# Mutations in a nanobody modelled against a bacterial acyl carrier protein

The starting design is a 120-residue nanobody (VHH) set against a bacterial acyl carrier protein. All structures and binding effects described here are computed rather than measured, and may be mistaken.

Target sequence: MQDFPIEELYRIMSEVFMQYDFAFRPDMGAKDVPGWDSLNHSVLMMDIGNATGVDLSPEETAKLPSIGALHALILERMAQLG

Starting nanobody sequence: QVQLQESGGGLVQAGGSLRLSCAASGSISSAVRLGWYRQAPGKQRELVAAIITGGILDYANSVKGRFTISRDNAANTVYLQMNSLKPEDTAVYYCNVLIAESLFDSYDYWGQGTQVTVSS

In silico complex, binder last:
């Protein structure tokens, strides 16, 4: 079973947003992270999908309130794959 | 729209305690972050303590072990218990609530502040 700690989400986010020394926090949204626009949000969902095997809609996930909520959804969807 | 009103500030001797309260005009149960910040004269506003979604507590290193943040969702109130106060804790303390409608749409709400003065 694949483990996906929030630090792995932060790693993917750093690559997508080109923020390599950025301190991500679970309460953050897109306005807190340089480079997090709608285009890169779609890229992020694709890269998470490639890493975890879960399907993530850019439109659906954009409605989430925070990075922490996104991570919780990823874990929930990964559990459904098992 | 959420309005925040702080209370509980004042003058206290070093080693003493104060309890700050922040009453919100609307529900804070869905807030992404509930926090207390402070600003001393000539300094930038800094985080003191926060409750983050998922029950995560975040404290500035200078206050760990002395300050405790808590919330009462039924009363729409956030508290900061400040023990073992030091003169360096002297500042205006601000309540903050972060409400997020989505990843791309969030709002910080701030109170007007309450003065805390710690004499030696």
């Amino acid at each position: 079973m694949q483990d996906f700690p929030i630090e792995e989400l932060y790693r993917i986010m750093s690559e997508v947003f080109m923020q390599y020394d950025f301190a991500f926090r679970p309460d953050m949204g897109a306005k807190d992270v340089p480079g997090w626009d709608s285009l890169n949000h779609s890229v992020l969902m694709m890269d998470i999908g490639n890493a975890t095997g879960v399907d993530l809609s850019p439109e659906e996930t954009a409605k989430l309130p925070s990075i922490g909520a996104l991570h919780a959804l990823i874990l929930e969807r990964m559990a459904q794959l098992g | 729209q959420v309005q925040l009103q702080e209370s509980g500030g004042g003058l206290v001797q070093a080693g003493g305690s104060l309890r700050l309260s922040c009453a919100a005009s609307g529900s804070i149960s869905s807030a992404v972050r509930l926090g207390w910040y402070r600003q001393a004269p000539g300094k930038q506003r800094e985080l003191v303590a926060a409750i983050i979604t998922g029950g995560i507590l975040d404290y500035a290193n200078s206050v760990k072990g002395r300050f405790t943040i808590s919330r009462d969702n039924a009363a729409n109130t956030v508290y900061l218990q400040m023990n073992s106060l030091k003169p360096e804790d002297t500042a205006v303390y601000y309540c903050n609530v972060l409400i997020a409608e989505s990843l791309f749409d969030s709002y910080d709400y701030w109170g007007q502040g309450t003065q805390v003065t710690v004499s030696s």

Numbering is sequential along each chain and follows no antibody scheme. In CDR3, Leu103 forms backbone hydrogen bonds with target Ala30, Ala62 and Leu64, while Phe104 rests against target residues including Trp36 and His41. Val32 and Arg33 of CDR1 and Ile52 of CDR2 gather around target Asp27, with Arg33 forming a salt bridge. Binder Asp58 pairs with target Arg25. Each variant is built on, and compared with, the best design so far, called the working design.

## Gly54→Phe/Leu103→Ile

Applied to this binder, Gly54→Phe/Leu103→Ile is predicted to benefit binding. Gly54 in CDR2 has no stable contact, whereas phenylalanine covers target Gly68, Ala69 and Ala72, small helical residues that plausibly leave room for a flat ring. Ile103 keeps the backbone hydrogen bonds and adds packing against target Gly29 and Leu64. Binder Val32 also gains target Pro65 and Ser66. Either mutation could be responsible, and both are carried forward.

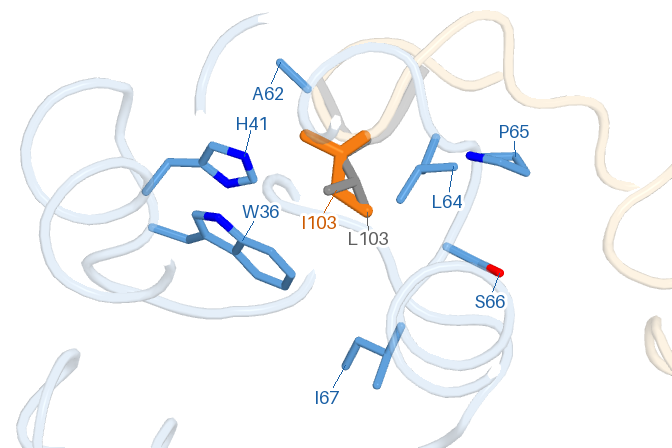
Binder Leu103→Ile near target Trp36, Ala62 and Leu64, with the old side chain gray, the new one orange and target residues blue. These views use one predicted model apiece and draw its polar contacts as dashes; the discussion ignores those that don't recur across predictions.

## Val32→Leu/Phe54→Trp

Val32→Leu/Phe54→Trp yields a binder predicted to be looser, with no reliable placement on the target. In the working design, Val32 fits against target Asp27, Pro65 and Ser66, and Phe54 lies on the nearby helix. Both replacements are larger, so crowding is possible at either site.

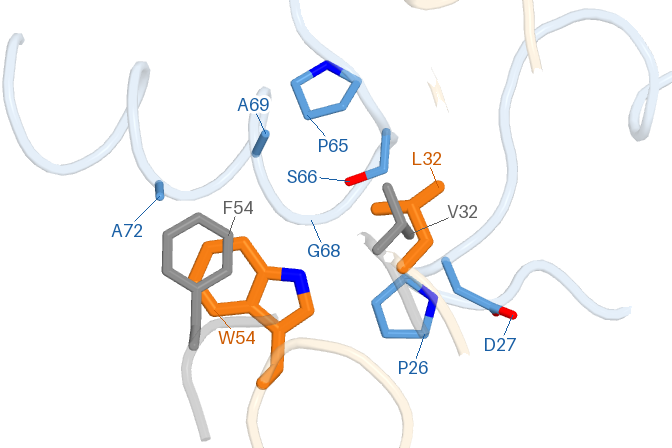
Binder Val32→Leu/Phe54→Trp with target Asp27, Pro65, Gly68 and Ala72.

## Ser102→Pro/Ser106→Pro

Relative to the working design, Ser102→Pro/Ser106→Pro strongly disfavors complex formation in the prediction, and the pose becomes uncertain. Ser102 normally contacts target Lys63, and Ser106 makes a hydrogen bond to target Lys31 that involves backbone. Proline restricts the backbone and lacks an amide hydrogen, which may distort this stretch of CDR3.

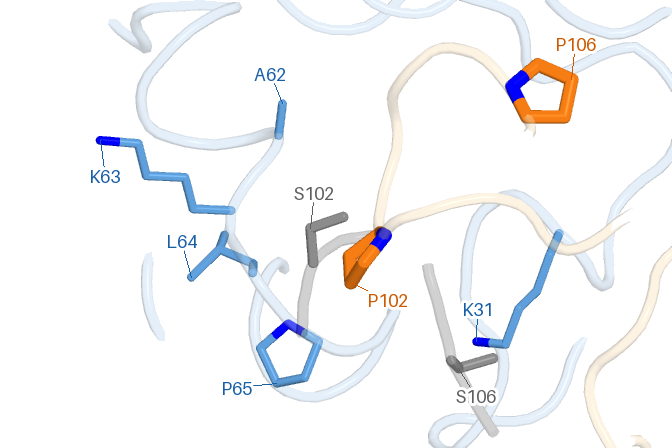
Binder Ser102→Pro/Ser106→Pro with target Lys31, Ala62 and Lys63.

## Ser102→Asp/Ile103→Leu

Predicted affinity following Ser102→Asp/Ile103→Leu turns out lower, and no dependable pose emerges. Aspartate could in principle complement target Lys63, while leucine gives up the β-branched shape with which Ile103 fits between target Gly29, Trp36 and Leu64. This pair alone cannot assign the loss.

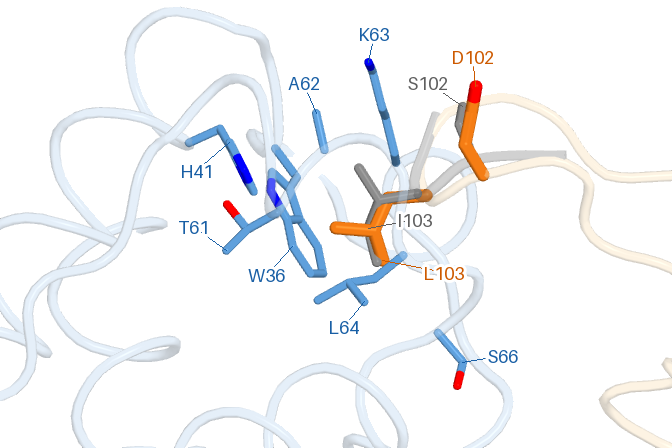
Binder Ser102→Asp/Ile103→Leu with target Trp36, Lys63 and Leu64.

## Arg33→Asn/Ser102→Val

When Arg33→Asn/Ser102→Val is introduced, the modelled complex is much weaker and its geometry unresolved. Asparagine is short and neutral, so it cannot reproduce the salt bridge from Arg33 to target Asp27. Valine also puts a branched, nonpolar group beside target Lys63. Either change could be costly.

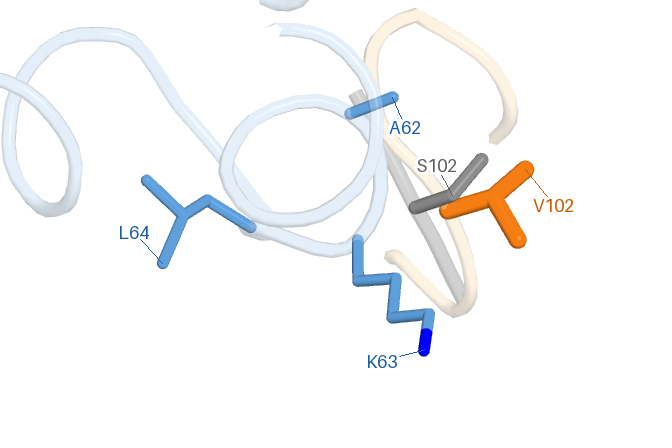
Binder Ser102→Val beside target Ala62, Lys63 and Leu64, with the variant laid onto the earlier design's pose.

## Ile103→Trp/Tyr107→Ser

Ile103→Trp/Tyr107→Ser leaves the predicted hold on the target far looser, without a trustworthy pose. Ile103 is closely surrounded, and an indole there may push the loop away from its backbone partners. Tyr107 in CDR3 has no persistent target contact, although it could support the loop's shape.

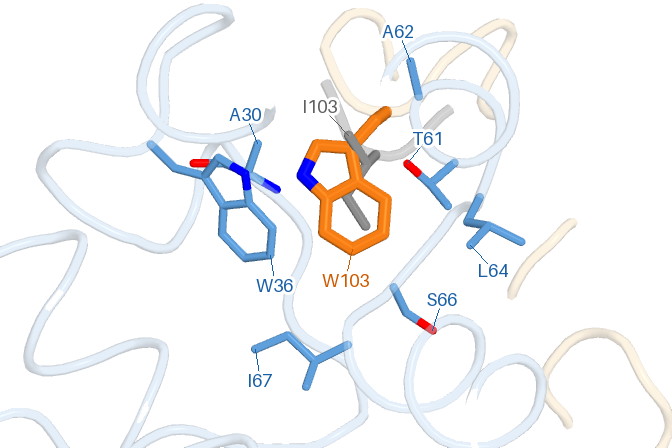
Binder Ile103→Trp among target Ala30, Trp36, Ala62 and Leu64.

## Ile52→Val/Ser102→Ala

Ile52→Val/Ser102→Ala is predicted to be highly detrimental to binding, and the binder has no settled position. The mutations trim a methyl group from the residue against target Asp27 and a hydroxyl from the one against target Lys63. The original contacts do not readily explain so large a loss.

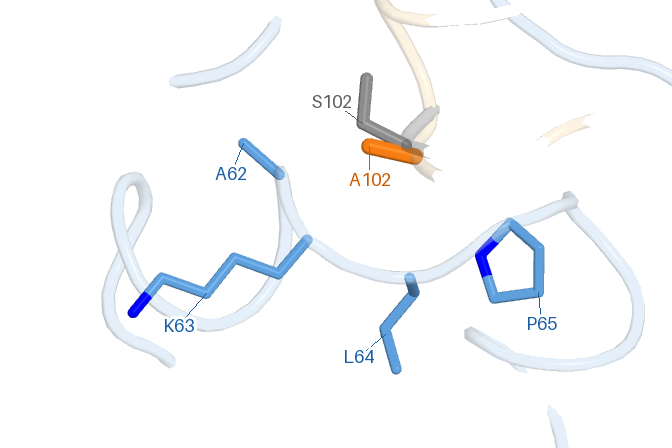
Binder Ser102→Ala beside target Ala62, Lys63 and Pro65.

## Thr53→Leu/Glu101→Pro

Thr53→Leu/Glu101→Pro yields a binder expected to be much tighter. In CDR2, Thr53 only grazes target Ser66, and leucine extends this light contact to Pro65 and Ala69. In CDR3, Pro101 brushes target Lys63 just as glutamate does. The salt bridge from binder Asp58 is lost, as is the packing of Ser102.

These contacts hardly account for the gain, though added nonpolar surface or a stiffer CDR3 may contribute. Both mutations enter the working design.

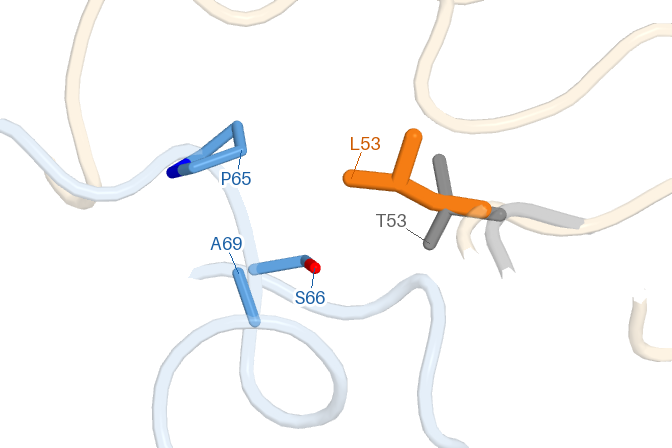
Binder Thr53→Leu with target Pro65, Ser66 and Ala69.

## Ile56→Trp/Leu98→Lys

Ile56→Trp/Leu98→Lys seems, in the prediction, to leave complex formation essentially unaffected. Trp56 in CDR2 keeps the contact with target Pro26 and reaches Ile6. Lys98 in CDR3 replaces a glancing contact with a hydrogen bond to the backbone of target Asp27 and a salt bridge to target Asp32.

Binder Phe104, however, loses its packing on target Trp36. This loss, or the cost of stripping water from the lysine, may offset the gains. Neither mutation is kept.

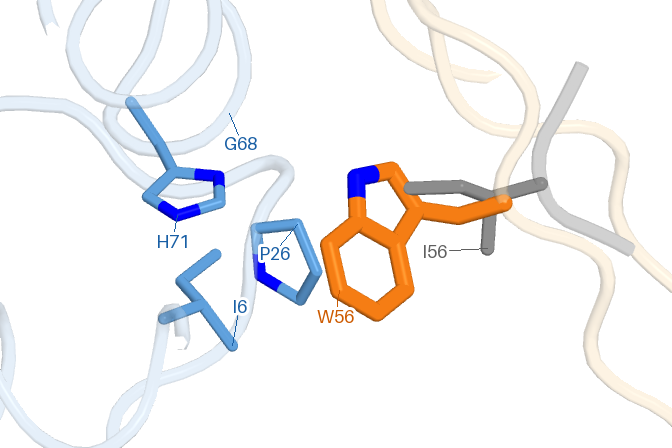
Binder Ile56→Trp with target Ile6 and Pro26.

## Phe54→Ile/Ser106→Tyr

Computed affinity following Phe54→Ile/Ser106→Tyr is far lower, and the binder cannot be placed with confidence. Isoleucine lacks the flat face that Phe54 presents to target Gly68, Ala69 and Ala72. Tyrosine may be too bulky where Ser106 approaches target Lys31.

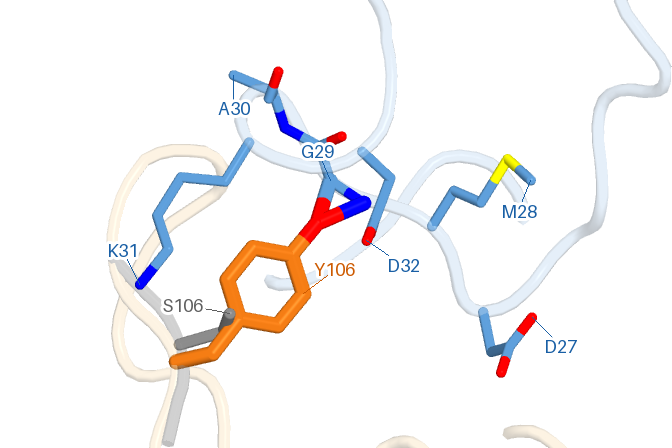
Binder Ser106→Tyr near target Gly29, Lys31 and Asp32.

## Leu53→Phe/Ser102→Leu

With Leu53→Phe/Ser102→Leu, the predicted complex is much weaker and has no well-defined arrangement. Both original residues touch the target only lightly, Leu53 near Pro65 and Ala69, and Ser102 along Ala62 to Pro65. Light contact need not mean spare room, and either larger side chain may fit poorly.

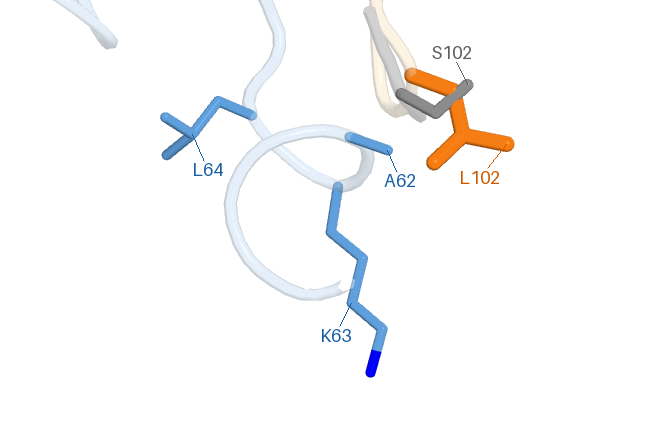
Binder Ser102→Leu beside target Ala62, Lys63 and Leu64, with the variant laid onto the earlier design's pose.

## Ile56→Trp/Ile103→Trp

Ile56→Trp/Ile103→Trp leaves the modelled hold far looser, with the pose again in doubt. Trp56 is accommodated beside target Pro26 when paired with Lys98, whereas both variants bearing Trp103 fare badly. Excess bulk at position 103, next to target Trp36, is therefore the likelier cause.

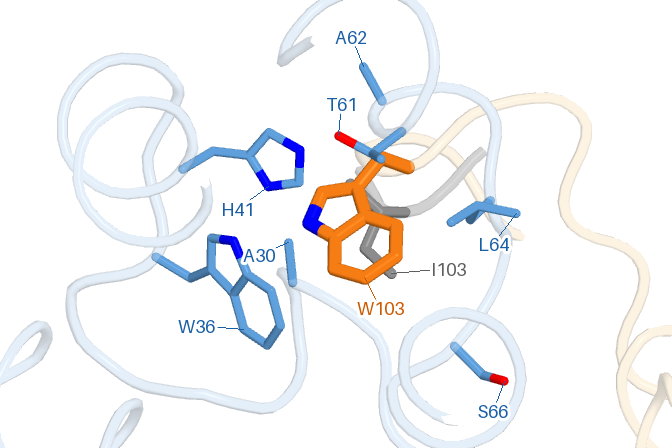
Binder Ile103→Trp with target Trp36, His41, Ala62 and Leu64.

## Leu53→Ser/Ser102→Lys

Applied to the working design, Leu53→Ser/Ser102→Lys is predicted to harm binding severely, and it gives no credible pose. Serine removes the nonpolar surface that Leu53 offers to target Pro65 and Ala69. Lysine brings a long, positive side chain toward target Lys63, where repulsion is plausible.

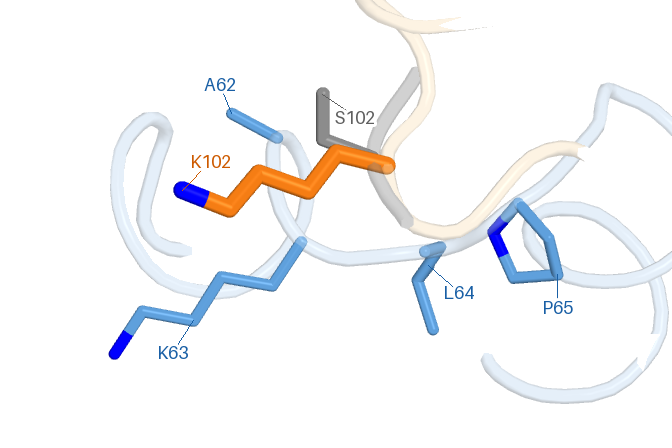
Binder Ser102→Lys beside target Lys63, Leu64 and Pro65.

## Val32→Thr/Phe54→Gly

Val32→Thr/Phe54→Gly gives a much looser binder in the model. Threonine resembles valine in shape but is more polar, and it retains target Asp27 while losing Pro65 and Ser66. Gly54 leaves target Gly68, Ala69 and Ala72 uncovered. Binder Asp58 and Ser102 regain their earlier contacts, apparently too little to compensate for the lost packing.

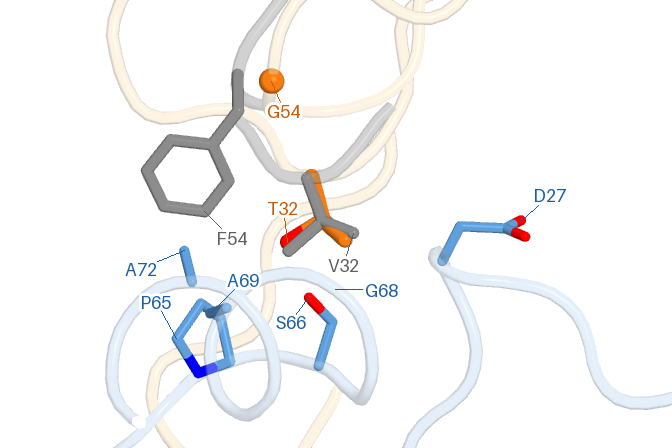
Binder Val32→Thr/Phe54→Gly with target Asp27, Pro65, Ser66, Gly68 and Ala72.

## Pro101→Arg/Phe104→Trp

Relative to the working design, Pro101→Arg/Phe104→Trp is predicted to favor complex formation. Arg101, like proline, only skims target Lys63, so a rigid residue is apparently not essential here. Trp104 meets the same target residues as phenylalanine: Ala30, Trp36, Asp37, Ser38, His41 and Ala62. Its larger ring may fill this site more completely, although the effects are not separated. Both mutations are retained.

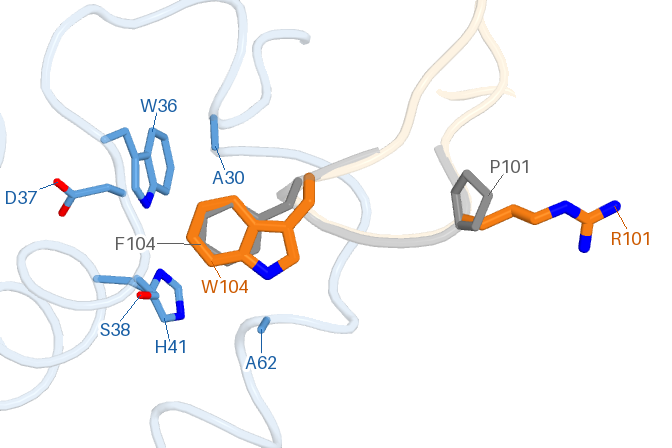
Binder Pro101→Arg/Phe104→Trp with target Trp36, Asp37, His41 and Ala62.

## Asp58→Glu/Ser102→Asp

Predicted affinity following Asp58→Glu/Ser102→Asp is about unchanged. The current working design again shows Asp58 paired with target Arg25 and Ser102 against target Lys63, and the replacements preserve both contacts. Aspartate can thus be accommodated at 102, which casts suspicion on leucine in the earlier Ser102→Asp/Ile103→Leu variant. The pair is not adopted.

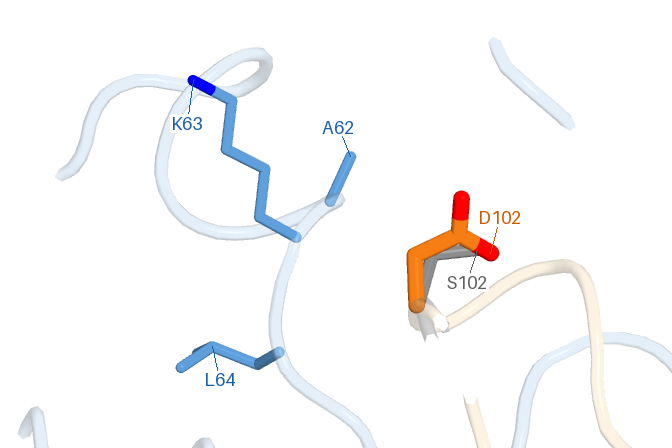
Binder Ser102→Asp beside target Ala62, Lys63 and Leu64.

## Ile56→Glu/Ser102→Asp

When Ile56→Glu/Ser102→Asp is introduced, the computed complex is tighter. Glu56 gives up the contact with target Pro26 and makes no lasting new one. Asp102 lies against target Lys63 as serine does, without a salt bridge.

The contacts leave the gain unexplained. Longer-range attraction to target Arg25 or Lys63 is possible, and the neutral result of the previous variant hints that Glu56 contributes. Both mutations are carried forward.

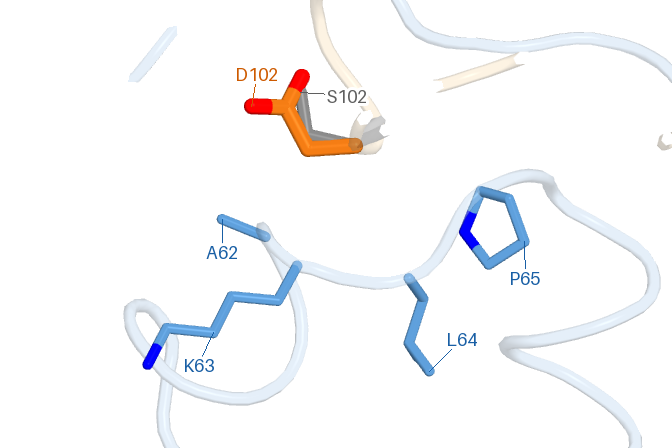
Binder Ser102→Asp with target Ala62, Lys63 and Pro65.

## Arg33→Phe/Asp102→Glu

Arg33→Phe/Asp102→Glu leaves the expected hold much looser and the pose undetermined. Phenylalanine removes a positive charge that lies close to target Arg25, but it also cannot form the salt bridge with target Asp27. Both replacements of Arg33 accompany large losses, suggesting that this bridge matters. The extra length of Glu102 beside target Lys63 may also cost something.

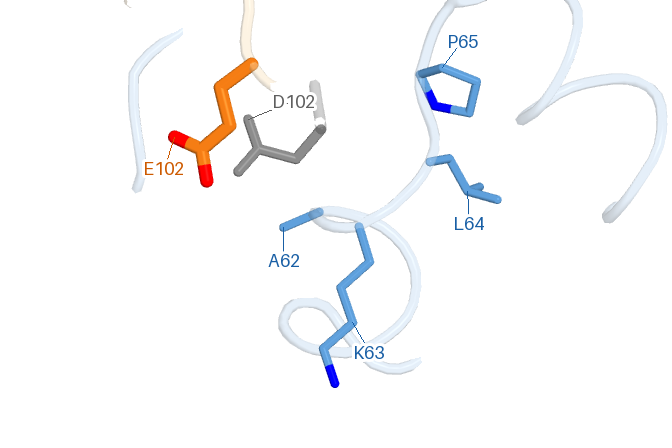
Binder Asp102→Glu beside target Ala62, Lys63 and Pro65, with the variant laid onto the earlier design's pose.

## Phe54→Gly/Ile103→Leu

Phe54→Gly/Ile103→Leu, which restores two starting residues, is predicted to be detrimental to binding. Gly54 again abandons the target helix. Leu103 keeps the backbone hydrogen bonds but trades packing on target Gly29 for Leu64, and binder Trp104 loses target Ser38. The result supports the value of Phe54 and Ile103 as a pair, and both stay.

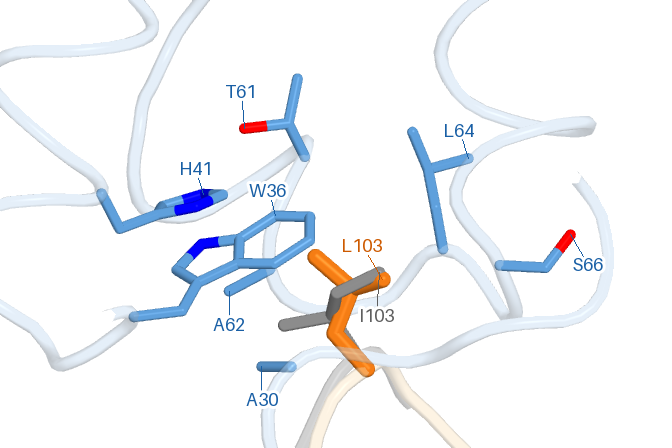
Binder Ile103→Leu among target Ala30, Trp36, Ala62 and Leu64.

## The final design

The best design overall combines Thr53→Leu/Gly54→Phe/Ile56→Glu in CDR2 with Glu101→Arg/Ser102→Asp/Leu103→Ile/Phe104→Trp in CDR3. It is predicted to bind far better than the starting design, and its interface is modelled with confidence.

Final nanobody sequence: QVQLQESGGGLVQAGGSLRLSCAASGSISSAVRLGWYRQAPGKQRELVAAIILFGELDYANSVKGRFTISRDNAANTVYLQMNSLKPEDTAVYYCNVLIARDIWDSYDYWGQGTQVTVSS

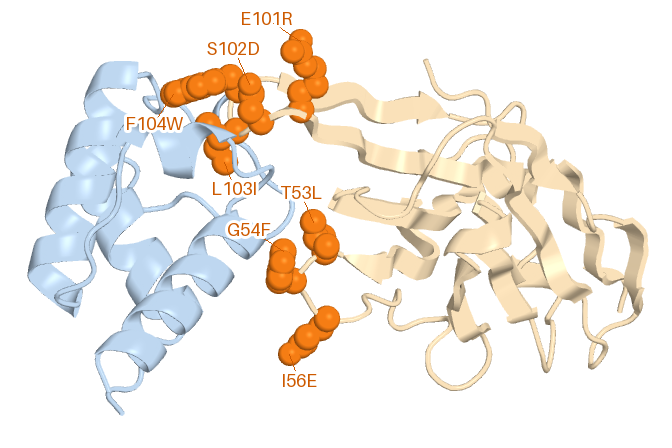
The whole final complex, with the target pale blue, the binder pale orange and side chains that differ from the start as orange spheres.

## What the predictions favor for this target

Because every mutation is tested in a pair, preferences at single positions are inferences. The predictions favor a CDR3 anchored by backbone hydrogen bonds from position 103 to target Ala30, Ala62 and Leu64. Isoleucine suits that position, with tryptophan beside it at 104 against target Trp36 and His41. Serine at 106 maintains the link to target Lys31, and serine or aspartate fits at 102 beside target Lys63.

In CDR1, the predictions favor compact, nonpolar Val32 against target Pro65 and Ser66, and positive Arg33 paired with target Asp27. In CDR2, they favor Ile52 near target Asp27, leucine at 53, and a phenyl ring at 54 over target Gly68, Ala69 and Ala72. Peripheral positions 56 and 101 accept varied side chains, including charged ones.

The changes to avoid, by these predictions, are tryptophan at 103, loss of Arg33 or Phe54, and proline or tyrosine at 106. Nonpolar or long side chains at 102 likewise appear only in variants predicted to bind much more weakly.